# Redesigning an antibody against an alpha fucosidase A-like domain

The target was a rosid alpha fucosidase A-like C-terminal domain-containing protein.

Target sequence: MQLYTSFSAAVAEMLVQSTTKDLYLLPALPRDKWANGCVKGLKARGGVTVNICWQEGDLEEFGLWSMEENSVKRLHYRGTTITAKISTGKVYTFNRRLKCVKTYSL

Starting antibody Fv, numbered sequentially along each chain: VH: EVQLVESGGGLVKPGGSLKLSCAASGFTSSKRQSSWVRQSPEKRLEWVAEVDEDEDDAYYPDTLTGRFTISRDNAKNTLYLEMTSLRSEDTAMYYCASVAKMTQYWGQGTLVTVSA VL: DIVMTQSPSSLAVSVGEKVTMSCRSSQSNSKRMLDDLFVAWFQQKPGQSPKMLIYWASNRASGVPDRFTGSGSGTDFTLTISSVQAEDLAVYYCKQTTVIPTFGGGTKLEIK

Computed backbone of the complex, before any changes:
Amino acid sequence: MQLYTSFSAAVAEMLVQSTTKDLYLLPALPRDKWANGCVKGLKARGGVTVNICWQEGDLEEFGLWSMEENSVKRLHYRGTTITAKISTGKVYTFNRRLKCVKTYSL
Amino acid sequence: EVQLVESGGGLVKPGGSLKLSCAASGFTSSKRQSSWVRQSPEKRLEWVAEVDEDEDDAYYPDTLTGRFTISRDNAKNTLYLEMTSLRSEDTAMYYCASVAKMTQYWGQGTLVTVSA
Amino acid sequence: DIVMTQSPSSLAVSVGEKVTMSCRSSQSNSKRMLDDLFVAWFQQKPGQSPKMLIYWASNRASGVPDRFTGSGSGTDFTLTISSVQAEDLAVYYCKQTTVIPTFGGGTKLEIK
């Protein structure tokens, strides 16, 4: 099942929750009903935009970028937390272990 | 006001070397993704070197690796391009560029002419 | 390397006309969550350095007039100027940054 960014705010919060410094990935995914999906363009606090894909109820990969000048975010998934430095004008892609695997520039 | 000013261009014979400078002012941070892009007399644009914002790691096209070196002095807010073993096809206007505020700022360029 | 091919190489139009120019890449992005190449468009007026107009295919850079619109996906990208002004006389370049950055050959826009 694929989900689109036009869903309600409640649905979006199931996929990405945020504060100014923290980003929580798939914090409330209904894994039995939404086993597979990909959503693009989710807006998060701190000027961050997220594209996120999951497979069999688990994170597959995600990409993020920030419209704000150089920032630091903590990324959270299933008890794992990492700190990411996010430079203006870069898109960062991460695997399910929250390892940055590739970046893309302006 | 953001400003990038290149210098160090000139006339050089094949096999020679030059070191270009790009002085930056008005940016919020000295740690910015920055690059050199050249424009040939035929107006073709070519990316030639880049340094990322965090680690001073440098990147080059395969065809220029070993001849060109980008570096940055954060204390002076200055970007450099050292060019060696210059060839006639390196003749171009050399621009420095930096990413900030979701855009890319460019200087006015410095001309390098490689001619016997 | 990804080759970016621009067309037409040049064109001339009157003020107020709509202009469309294209940029085609030799490859597309293979990542599912990133369907598009990271394409930017630049304007270079006579005697000036390039200026970014569009980033990531369709986002206008700060201060760029609304008449400039970027679009496209896959391997085909377009810059549209909805009503050309005299000051739009320039060469327009596309660039991709999905891998090693590469530029197209440019489209020269002249005003009749």

Every structure and outcome here came from computer prediction, not from the bench.

## 1. Heavy 29 and 53

Two heavy replacements, S to Y at position 29 (CDR-H1) and E to I at position 53 (CDR-H2), likely made the antibody a much tighter binder. Heavy E53 had hydrogen-bonded to target S87 and formed a salt bridge with K90. The nonpolar I53 lay against target K85 and S87, while heavy E50 picked up K90. Heavy Y29 made no lasting contact, though neither replacement was tested alone. This mutant became the parent sequence.

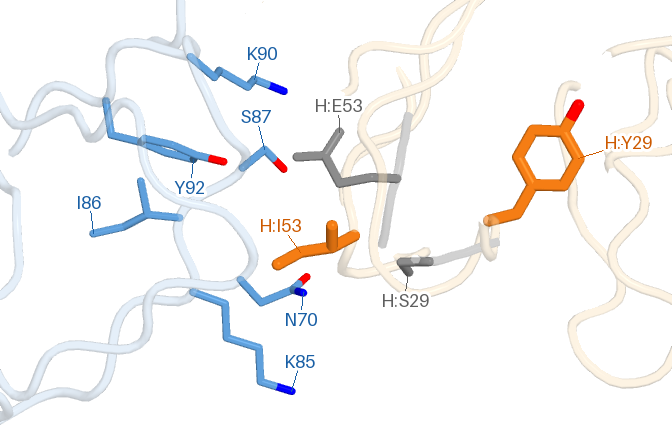
Heavy S to Y at 29 and E to I at 53 near target N70, K85, S87 and K90, with old side chains gray, new ones orange and target residues blue. Here and below, any dashes link polar atoms that lie close in one sampled model; only those that persist from model to model count as bonds in the text.

## 2. Light 95

Introduced into the parent sequence, K to D at light position 95 (CDR-L3) produced a large loss in predicted binding. Lysine had hydrogen-bonded to the backbone of target L106. Aspartate, shorter and unable to donate that bond, lost touch with the target.

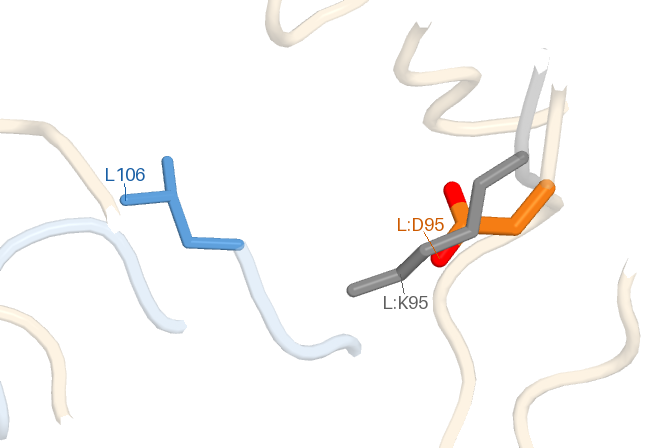
Light K to D at 95, with target L106.

## 3. Heavy 53 and 104

Together, heavy I to R at position 53 and Q to E at position 104 (CDR-H3) greatly weakened modelled binding. Heavy R53 added a hydrogen bond to the backbone of target I86, while E104 lost a faint contact with L106. The antibody shifted, and heavy D52 lost its hydrogen bonds to target S87 and Y92, which may have outweighed the new bond.

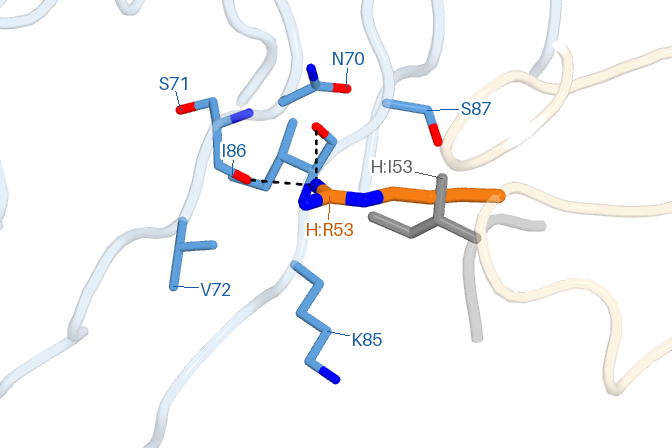
Heavy I to R at 53, near target K85, I86 and S87.

## 4. Light 56

Next to the parent sequence, the mutant with W to V at light position 56 (CDR-L2) was predicted to bind far worse. The broad tryptophan ring had covered target W65, M67, G89 and L106. Valine reached only W65 and the antibody moved, suggesting that this surface needed a large side chain.

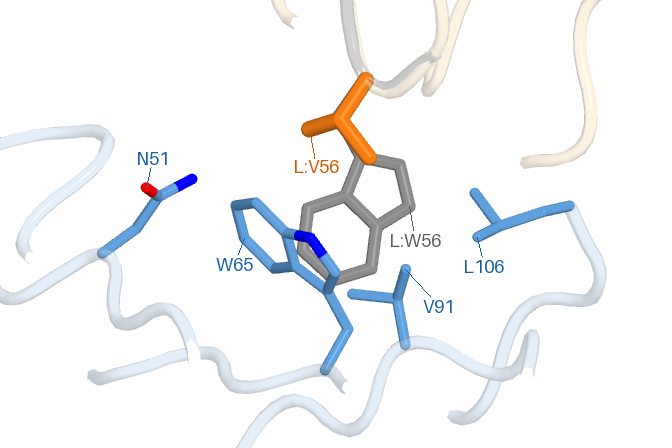
Light W to V at 56, with target W65, V91 and L106.

## 5. Heavy 53 and 59

After heavy I to Y at position 53 and Y to R at position 59, both in CDR-H2, the antibody showed a loss in predicted affinity. Heavy Y53 added contact with target N70 and a hydrogen bond to K85, while position 59 went from grazing K90 to grazing S105. The likelier cost was two lost salt bridges: heavy R32 to target E69, and heavy E50 to target K90.

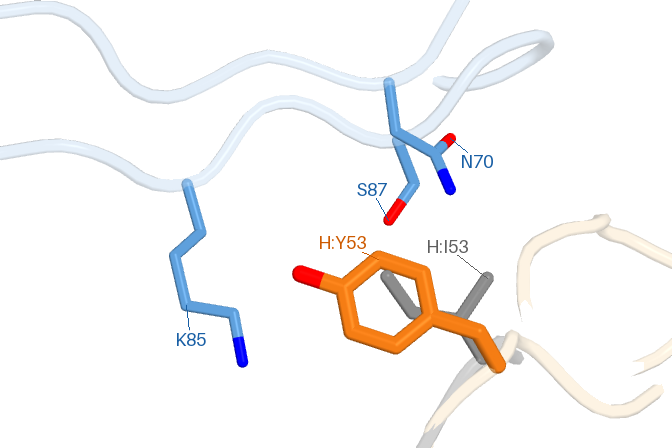
Heavy I to Y at 53, with target N70, K85 and S87.

## 6. Light 35

D to E at light position 35 (CDR-L1) reduced computed binding. Aspartate had rested against target K40 in a salt bridge. Glutamate kept the charge but held no contact, so its extra carbon probably spoiled the geometry.

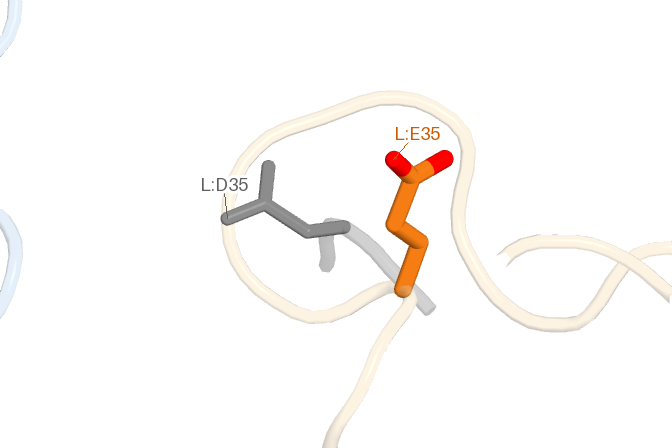
Light D to E at 35, with no target residue near enough to draw.

## 7. Heavy 102 and light 55

M to N at heavy position 102 (CDR-H3), with Y to K at light framework position 55, likely made a much looser binder. Methionine had spanned target M67, T88, G89 and L106, whereas asparagine only brushed M67. Light 55 left target L106 for M67. Both polar replacements uncovered the same leucine, and either could have been responsible.

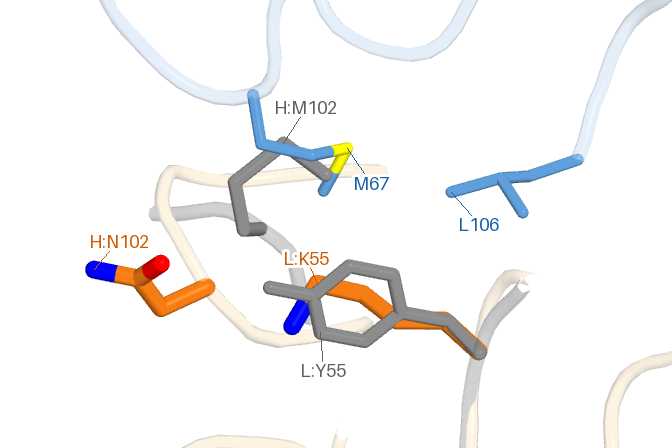
Heavy M to N at 102 and light Y to K at 55, with target M67 and L106.

## 8. Heavy 52

D to N at heavy position 52 (CDR-H2) produced a loss in predicted binding. Aspartate had hydrogen-bonded to target S87 and Y92 and formed a salt bridge with K90. Asparagine still sat against S87 and K90 but made none of those bonds. Similar shape apparently could not substitute for charge.

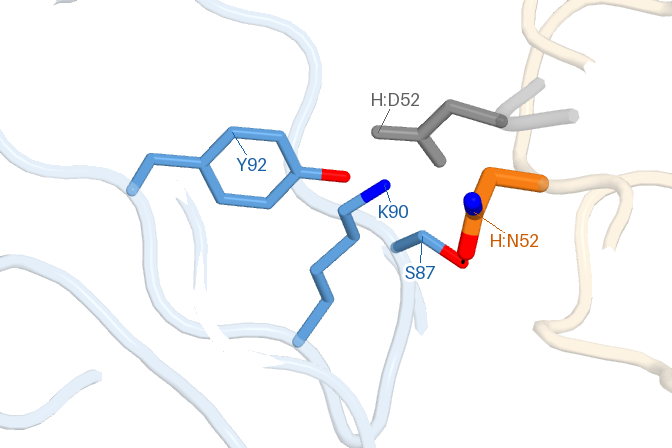
Heavy D to N at 52, with target S87, K90 and Y92.

## 9. Heavy 59 and light 35

Combining Y to F at heavy position 59 with D to E at light position 35 weakened modelled binding. Heavy 59 skimmed target K90 with or without its hydroxyl. Light E35 again missed target K40, and having hurt on its own, it was the likelier cause.

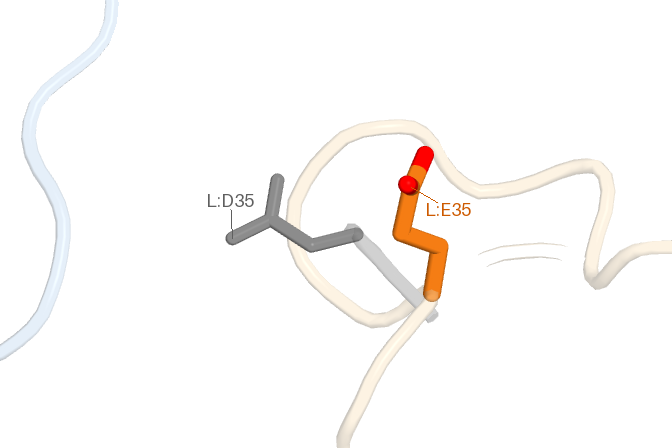
Light D to E at 35, with no target residue in drawing range.

## 10. Heavy 52

The mutant with D to R at heavy position 52 was predicted to bind far worse than the parent sequence. Aspartate's bonds gave way to a positive charge beside target K90. The antibody shifted, and heavy E50 lost its bridge to that lysine too. Repulsion plausibly explained why arginine cost more than neutral asparagine.

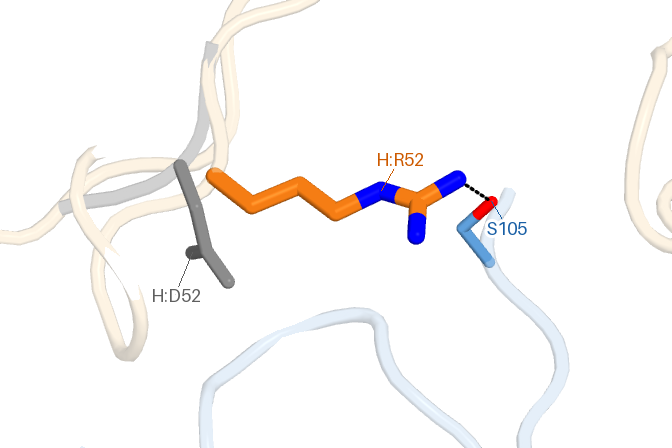
Heavy D to R at 52, with target S105.

## 11. Light 38 and 55

After light F to Y at position 38 (CDR-L1) and Y to Q at position 55, predicted affinity fell sharply. Light F38 had lain against target V91 and Y104, and light Y55 against L106. Both replacements added polarity at hydrophobic contacts, but the mutant's placement was too uncertain to show what happened.

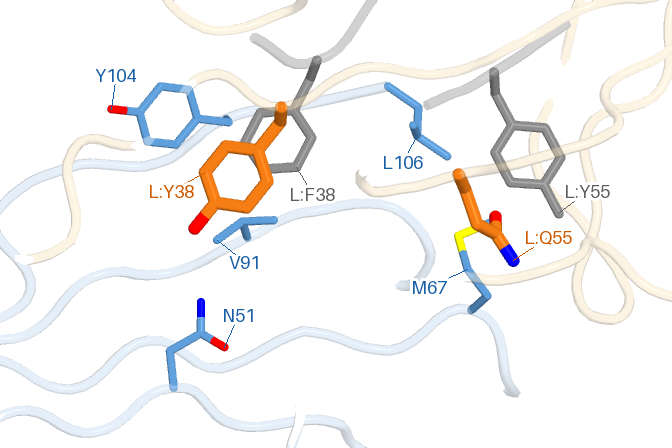
Light F to Y at 38 and Y to Q at 55, with target V91, Y104 and L106.

## 12. Light 36

F replacing D at light position 36 (CDR-L1) improved computed binding. Aspartate had made no consistent contact. Phenylalanine settled onto target W65 and V91, probably burying hydrophobic surface, and neighboring light L34 gained contacts with target V91 and T93. This mutant became the parent sequence.

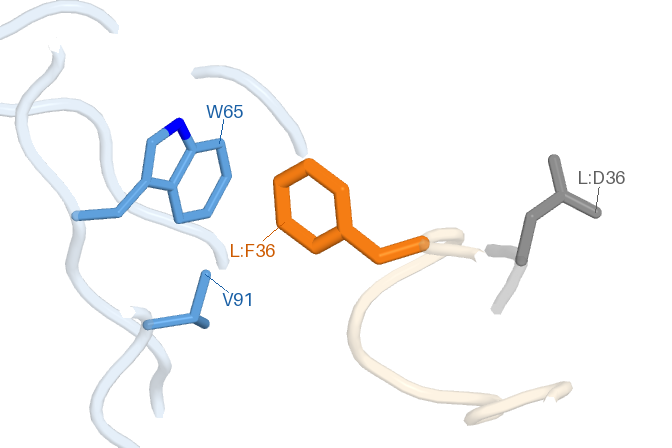
Light D to F at 36, with target W65 and V91.

## 13. Heavy 103 and light 35

T to A at heavy position 103 (CDR-H3), with D to V at light position 35, likely made a far looser binder. Heavy 103 was marginal throughout, brushing target L106 before and M67 after. Light V35 touched target K40 and made a backbone hydrogen bond to it, but could not form the salt bridge. The antibody shifted, and heavy E50 lost its bridge to target K90 as well.

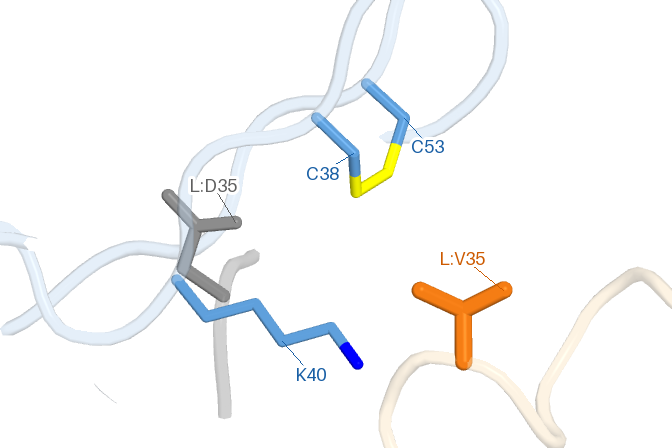
Light D to V at 35, with target C38, K40 and C53.

## 14. Heavy 50 and light 33

E to W at heavy position 50 (CDR-H2), with M to K at light position 33 (CDR-L1), produced a large loss in predicted binding. Heavy W50 gave up the salt bridge to target K90 and hydrogen bond to S105, merely resting on the serine. Light M33 had lain across target N51, E61, F62, G63 and T93, whereas lysine touched only E60. The antibody moved, and either loss could have been decisive.

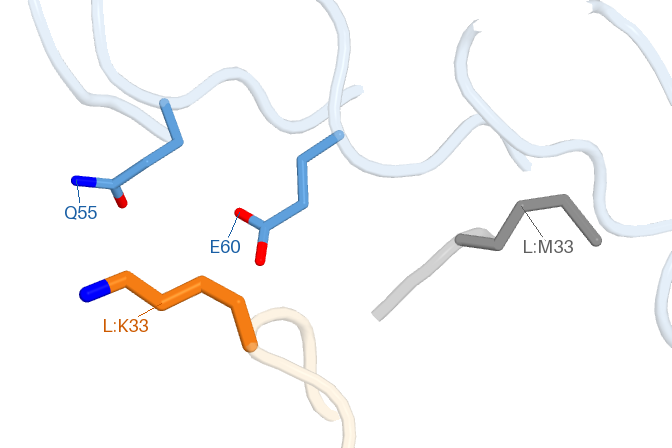
Light M to K at 33, with target Q55 and E60.

## 15. Light 34

L to Y at light position 34 (CDR-L1) strengthened modelled binding. Leucine had touched target V91, T93 and Y104. Tyrosine kept V91 and Y104, reached G63 and W65, and hydrogen-bonded to T93. A ring with a polar tip seemed to suit this mostly hydrophobic strand surface, and the replacement was kept.

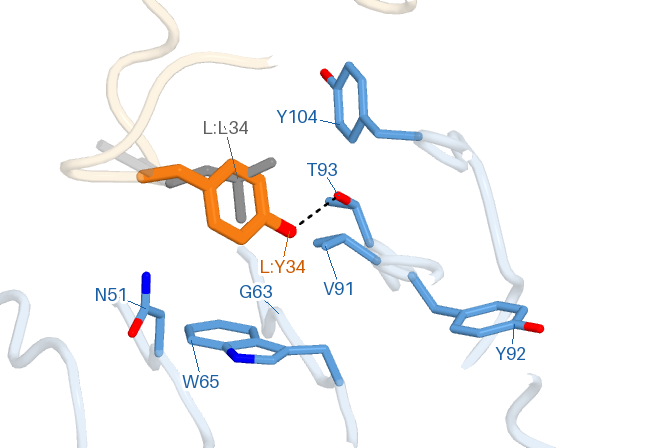
Light L to Y at 34, with target G63, W65, V91, T93 and Y104.

## What the predictions favored

The best design carried heavy Y29 and I53 with light Y34 and F36. It was predicted to bind far better than the start, with a confidently modelled interface.

Final sequence: VH: EVQLVESGGGLVKPGGSLKLSCAASGFTYSKRQSSWVRQSPEKRLEWVAEVDIDEDDAYYPDTLTGRFTISRDNAKNTLYLEMTSLRSEDTAMYYCASVAKMTQYWGQGTLVTVSA VL: DIVMTQSPSSLAVSVGEKVTMSCRSSQSNSKRMYDFLFVAWFQQKPGQSPKMLIYWASNRASGVPDRFTGSGSGTDFTLTISSVQAEDLAVYYCKQTTVIPTFGGGTKLEIK

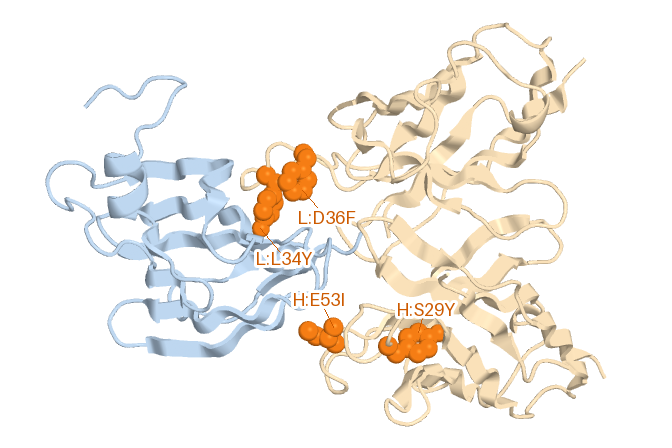
The final complex, with the target pale blue, the antibody pale orange and replaced side chains as orange spheres.

The predictions favored aromatic coverage of the surface around target W65, V91 and Y104, from light Y34, F36, F38 and W56. Mutants that kept heavy M102 and light Y55 on target L106, light M33 across the target's strands, and heavy I53 beside target K85 and S87 also fared better, though those positions changed only in pairs.

Around that core, the favored polar partners were specific: aspartate at heavy 52 for target S87, K90 and Y92, probably supported by heavy E50; aspartate at light 35 for target K40; and lysine at light 95 for the target L106 backbone. The predictions argued against shrinking light W56, putting polar side chains on the hydrophobic contacts, placing positive charge beside target K90, or disturbing those aspartates even with conservative replacements.